The target is a lipoprotein-related protein from Budvicia.

Target sequence: MRFLKVLGSAAVVVSLIGCTTTNDPMADDKLIACAGAVTGNLTYMERMALPDDAVITVNLSDISLADAPATVISSVSFRADGRQVPFNFTLPFASEQVKAAQTIAVSAKITQGDRLLFITTSVNEVLTQGKPSAANLVLERVR

Starting minibinder: SEEELVRFFERRYREMLRQIREVLENAGNYSEEEVRRKIRSILKSFRFFAKEFLKHVEEARAAA

Computed backbone of the complex, before any changes:
């Protein structure tokens, strides 16, 4: 029973969401196509616990077009389920999804139902223009 | 609630204005290029926030 709650770890989810990997030699081309991930953690500064049903959503997005909606490259969502900040995350991407992008950023929010509890308010650029493949997010409370 | 969202957006807007004022008040400590870069960074951050905020509002409406 305890292992079922732990199986939702970010590392396992990354393998299932972004790429189906095998030890098959033909899968090497698919693995190369999905050969990247942005990793990191997220937190907030307020001393408050999340409700168990809070949902954390982290997006990797192409934001090259300033006056258009961001194009989501990768997205992960999970429930807090009694866990508290900081949360680790991994956002897989295929090389083709980032090849033409000029500016890529990570954003996150925490919701409970339709209520927005926390959201990123800073640009957290990754991958392009010499930026790393990692992001550490500090979310602001919606209050 | 909608009032929480509006107040939050207003606070972020006011924070952007405060940051711009601080850069301009201390402009003598920086080159003109540094001042421009700092203000551009502040505006870029707010624009990104506004996009994410709108995305959430639209998603919340679609779910209702």
């Amino acid at each position: 029973m305890r292992f079922l709650k732990v199986l939702g770890s970010a590392a396992v989810v990354v393998s299932l969401i972004g790429c189906t990997t095998t030890n098959d030699p033909m899968a090497d081309d698919k693995l190369i196509a999905c050969a990247g991930a942005v990793t990191g953690n997220l937190t907030y500064m307020e001393r408050m616990a999340l409700p168990d049903d809070a949902v954390i959503t982290v997006n990797l997005s192409d934001i090259s077009l300033a006056d258009a909606p961001a194009t989501v490259i990768s997205s992960v969502s999970f429930r807090a389920d009694g866990r508290q900040v900081p949360f680790n995350f991994t956002l897989p991407f295929a090389s083709e999804q980032v090849k033409a992008a000029q500016t890529i950023a990570v954003s996150a929010k925490i919701t409970q139902g339709d209520r927005l509890l926390f959201i990123t308010t800073s640009v957290n650029e990754v991958l392009t223009q010499g930026k790393p493949s990692a992001a550490n997010l500090v979310l602001e409370r919606v209050r | 609630s909608e009032e929480e969202l509006v107040r939050f957006f207003e606070r972020r807007y006011r924070e952007m204005l405060r940051q711009i004022r601080e850069v301009l008040e201390n402009a003598g400590n920086y080159s003109e290029e540094e001042v421009r870069r700092k203000i551009r960074s502040i505006l870029k951050s707010f624009r990104f926030f506004a996009k994410e905020f709108l995305k959430h509002v639209e998603e919340a409406r679609a779910a209702a």

All structures and changes in binding described here are computational predictions, not measurements.

## Mutant 1: E52->L

Benchmarked against the starting design, E52->L ranks higher for predicted binding. On the binder's second helix, E52 hydrogen bonds to target S107. Leucine gives up that bond but still rests against S107 and also reaches target I119, suggesting that this spot suits a nonpolar side chain better than a charged one. The mutant becomes the current lead.

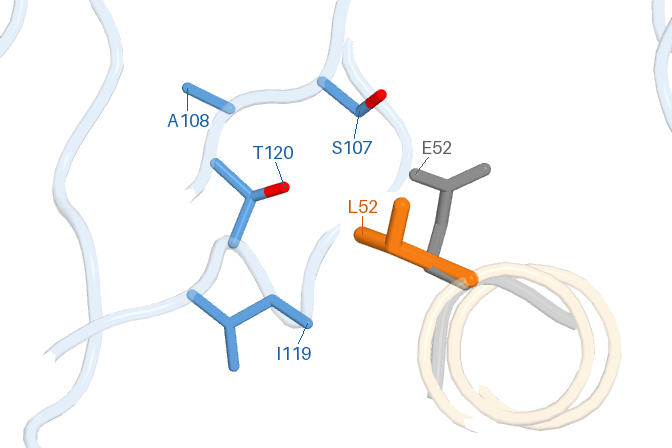
E52->L near target S107, A108, I119 and T120, with the old side chain gray, the new one orange and target residues blue. Dashes in these pictures mark polar contacts in a single prediction; the description keeps to bonds found in a majority of the models.

## Mutant 2: E59->R

E59->R is scored against the current lead, and its predicted binding is worse. Binder E59, on helix 2, forms a salt bridge with target K109. Arginine puts a positive charge beside that lysine, and repulsion probably explains the loss. Binder H56 also loses its hydrogen bond to K109, and binder L5 its contact with target L116. E59 stays.

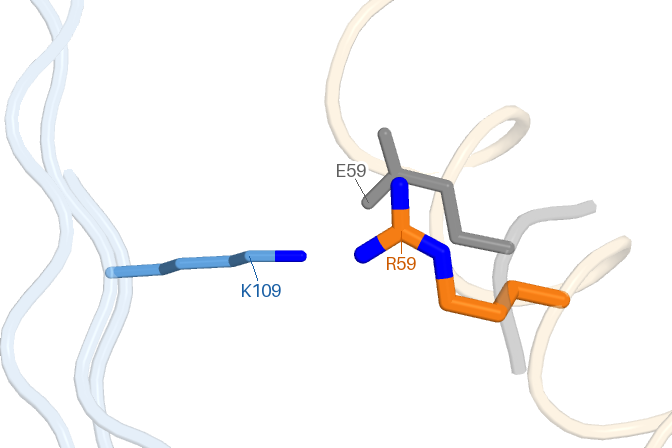
E59->R beside target K109.

## Mutant 3: F8->L

With F8->L, the modelled interaction loses much of the current lead's strength. From helix 1, binder F8 lies against target I119, T121, E140, R141 and V142. The leucine mutant cannot be placed reliably on the target, perhaps because a smaller side chain cannot cover this broad patch. F8 is retained.

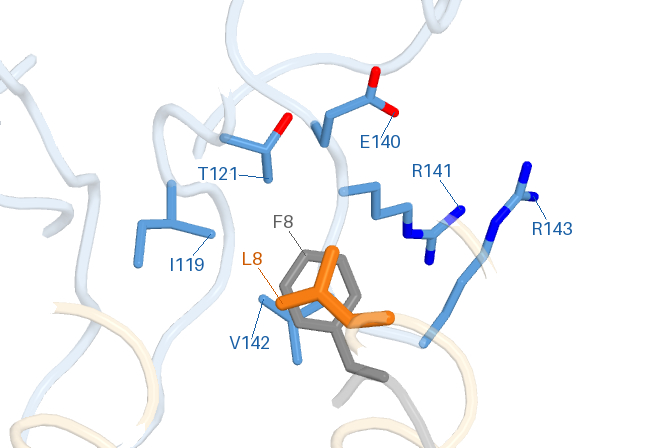
F8->L among target I119, T121 and E140 to R143.

## Mutant 4: K51->L

As far as predicted binding goes, K51->L is neutral. Binder K51, on helix 2, hydrogen bonds to the backbone of target loop residues L65, A66 and A68, whereas leucine only grazes A68. Those bonds may bring little net gain, since water can also satisfy an exposed backbone. The lead keeps K51.

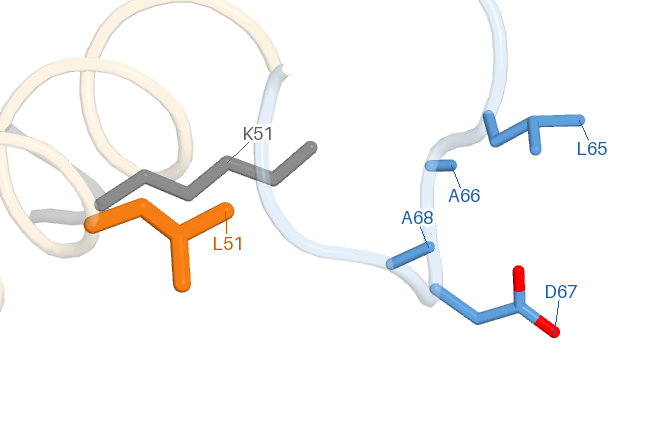
K51->L beside target L65, A66, D67 and A68.

## Mutant 5: F8->I

For F8->I, we would expect binding to be far weaker than the current lead's. No dependable arrangement emerges to replace the ring's contacts around target I119 and V142. Isoleucine, like leucine, is hydrophobic, so size and flatness seem to matter too. The mutation is dropped.

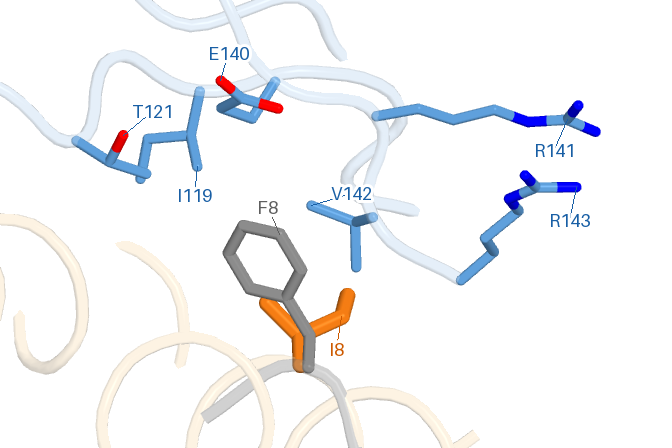
F8->I, laid onto the earlier design's pose, with target I119, T121 and E140 to R143.

## Mutant 6: S45->D

Compared with the current lead, S45->D ranks higher for computed binding. Binder S45, on helix 2, only brushes target T121, S122 and V123. Aspartate settles against S122 and hydrogen bonds to the backbone of V123. Its longer reach and its ability to accept a bond from a backbone NH plausibly account for the gain. D45 joins L52 in the lead.

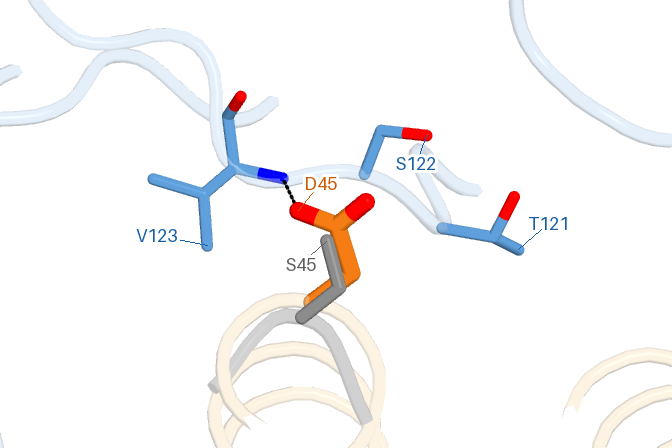
S45->D beside target T121, S122 and V123.

## Mutant 7: F8->Y

When F8->Y is scored against the current lead, its modelled binding is judged worse. Tyrosine keeps contact with target I119 and V142 but loses T121, E140 and R141. Elsewhere, binder R12 gains a hydrogen bond to target T121, and binder F49 and F53 meet target I119 and L116, respectively, without making up the difference. The added hydroxyl may keep the ring from seating fully. F8 stays.

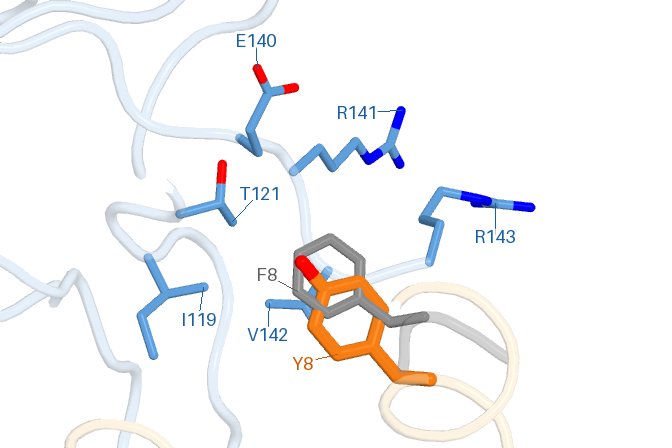
F8->Y among target I119, T121 and E140 to R143.

## Mutant 8: F49->I

The predicted interaction of the F49->I mutant weakens sharply relative to the current lead. Binder F49, on helix 2, presses against target T121, and with isoleucine the binder has no reliable placement. The ring may support the binder's own helix packing as well as the interface. The lead is unchanged.

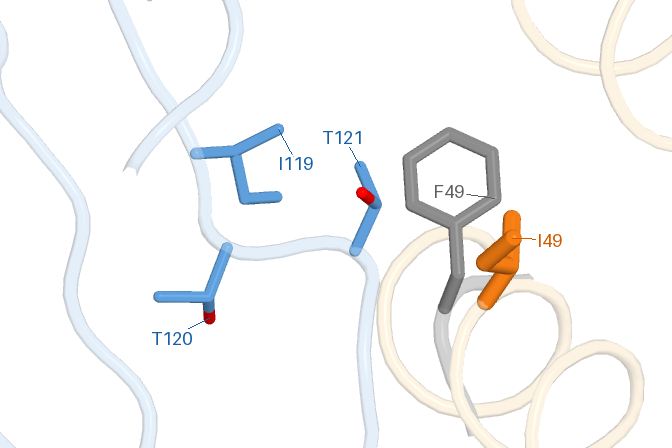
F49->I near target I119, T120 and T121.

## Mutant 9: K51->L

For computed binding, K51->L is again neutral, now in a lead carrying D45. The hydrogen bonds to the backbone of target L65, A66 and A68 disappear, and leucine finds no lasting partner. Binder L52 gains contact with target I119, while binder F48 loses target A105. The lysine's bonds again look dispensable, but the mutation is not adopted.

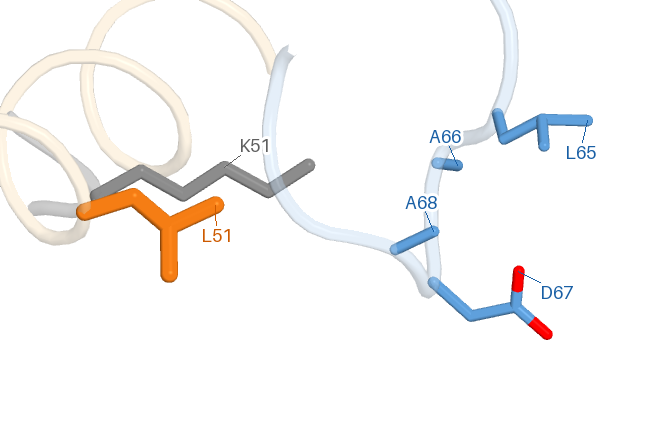
K51->L alongside the target loop from L65 to A68.

## Mutant 10: F49->V

For F49->V, we would expect much weaker binding than the current lead's. Where phenylalanine leans on target T121, valine yields no trustworthy bound structure. It is smaller and less favorable in a helix, and either property could contribute. F49 remains.

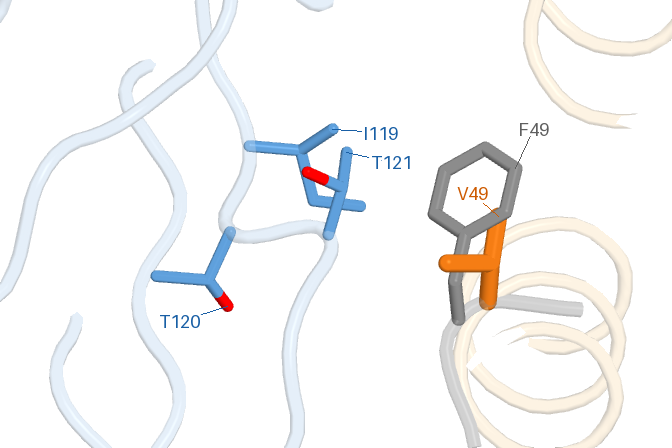
F49->V near target I119, T120 and T121.

## Mutant 11: R11->G

Benchmarked against the current lead, R11->G ranks about equally for predicted binding. Binder R11, on helix 1, hydrogen bonds to the backbone of target R143, while glycine makes no stable contact. Binder E4 now touches R143, and binder F53 meets target L116. Either these contacts compensate or the original bond is worth little. The lead keeps R11.

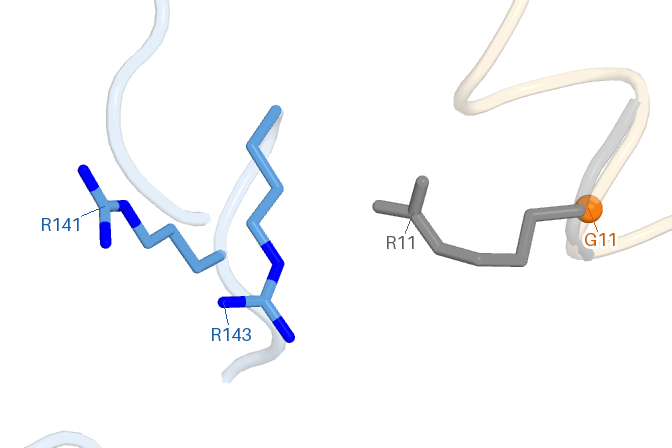
R11->G near target R141 and R143.

## Mutant 12: S41->K

Scored against the current lead, S41->K is predicted to bind better. Neither residue at this helix 2 position holds a contact with the target, and binder F8 loses its contact with target T121, so the contacts do not explain the gain. Lysine's greater preference for helices is one possible cause. K41 is carried forward.

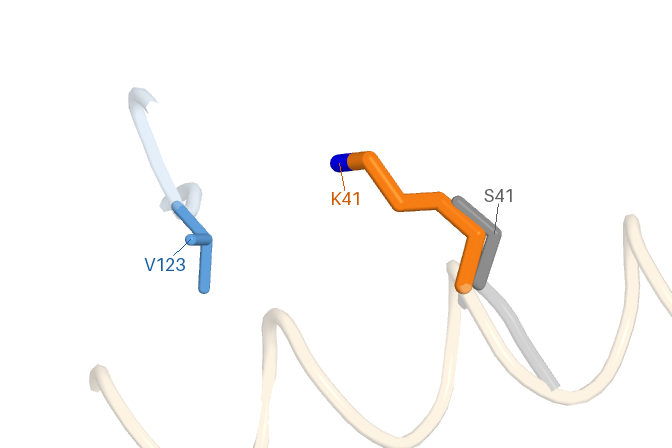
S41->K with target V123.

## Mutant 13: F53->L

With F53->L, the modelled interaction gains strength over the current lead. On helix 2, binder F53 only skims target I119, and leucine lightly touches both L116 and I119. Binder H56 also gains a hydrogen bond to the backbone of target D114. The smaller side chain may let this end of the helix settle more comfortably. L53 enters the lead.

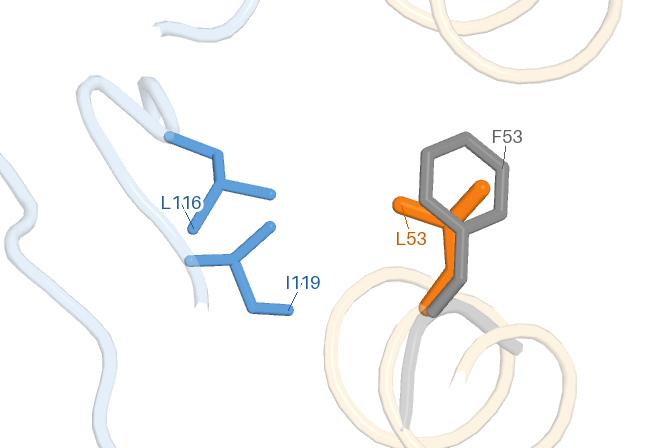
F53->L beside target L116 and I119.

## Mutant 14: F49->Q

As far as predicted binding goes, F49->Q is severely detrimental. Glutamine preserves the contact with target T121 and adds a hydrogen bond to its backbone. Binder E4, R11 and L52 also gain contacts with target R143, V142 and I119, respectively. These additions do not explain the loss. Together with the isoleucine and valine mutants, the result suggests a need for a large nonpolar ring. F49 stays.

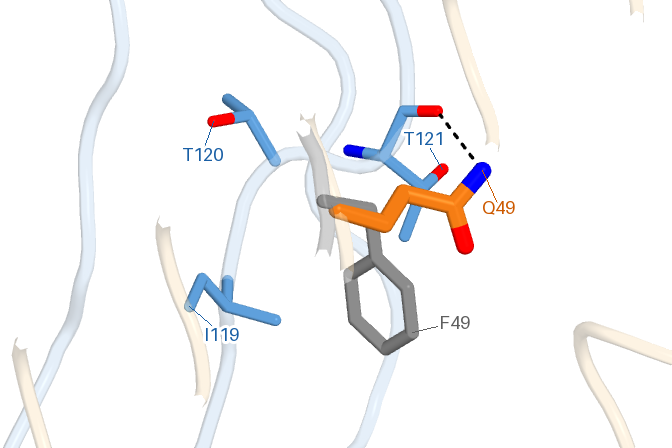
F49->Q near target I119, T120 and T121.

## Mutant 15: K55->R

For K55->R, we would expect binding on par with the current lead's. Binder K55, on helix 2, makes only glancing contact with target N59, whereas arginine hydrogen bonds to the backbone of target A70. The cost of immobilizing a long side chain may offset that bond. K55 is retained.

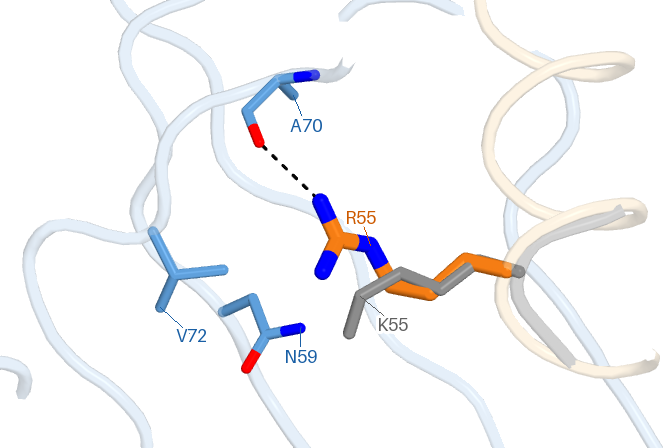
K55->R near target N59, A70 and V72.

## Mutant 16: R12->K

Set against the current lead, R12->K ranks about the same for computed binding. In this lead, binder R12 on helix 1 touches and hydrogen bonds to target T121. Lysine stays in contact but trades the bond for a salt bridge with target E140, which also comes near the like charge of binder E15. Binder R11 shifts its backbone bond from target R143 to R141, and binder F8 loses R141. The gains and losses appear to cancel, and R12 stays.

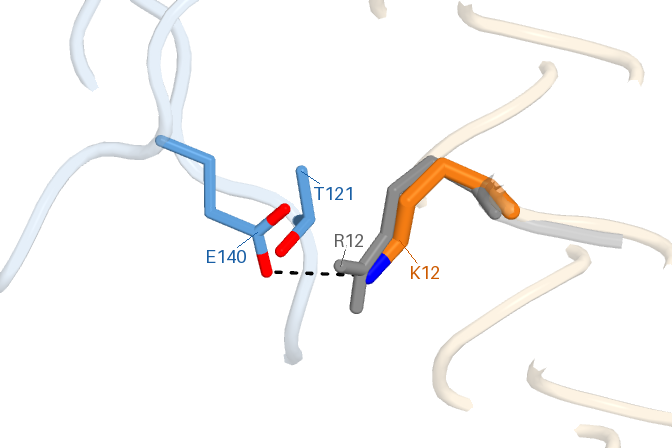
R12->K beside target T121 and E140.

## The final design

The best design combines E52->L, S45->D, S41->K and F53->L, and is predicted to bind far better than the starting design, with a confidently modelled interface.

Final sequence: SEEELVRFFERRYREMLRQIREVLENAGNYSEEEVRRKIRKILKDFRFFAKLLLKHVEEARAAA

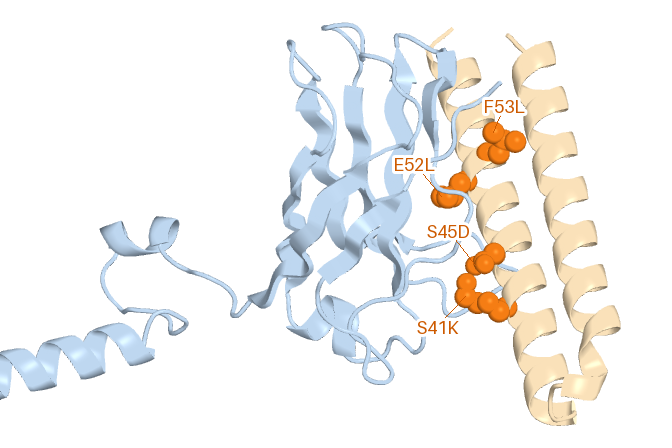
The final complex, with the target pale blue, the binder pale orange and side chains that differ from the start as orange spheres.

The predictions favor phenylalanine at binder positions 8 and 49, facing the target surface around I119, T121 and V142. Nearby, they favor leucine at 52 against target S107, leucine at 53, and aspartate at 45 to bond with the backbone of target V123. Glutamate at 59 complements target K109, and lysine at 41 helps for reasons the contacts leave open. Binder F48 covers target I63, A105, S107 and V123, while binder E4, K44 and R47 form salt bridges with target R115, E125 and D67, though no mutant tests these positions.

Binder positions 11, 12, 51 and 55 tolerate the substitutions tried, so a hydrogen bond gained or lost is a poor guide on its own. The predictions argue against a positive charge facing target K109, against tyrosine at position 8 and, most strongly, against smaller nonaromatic side chains at 8 or 49.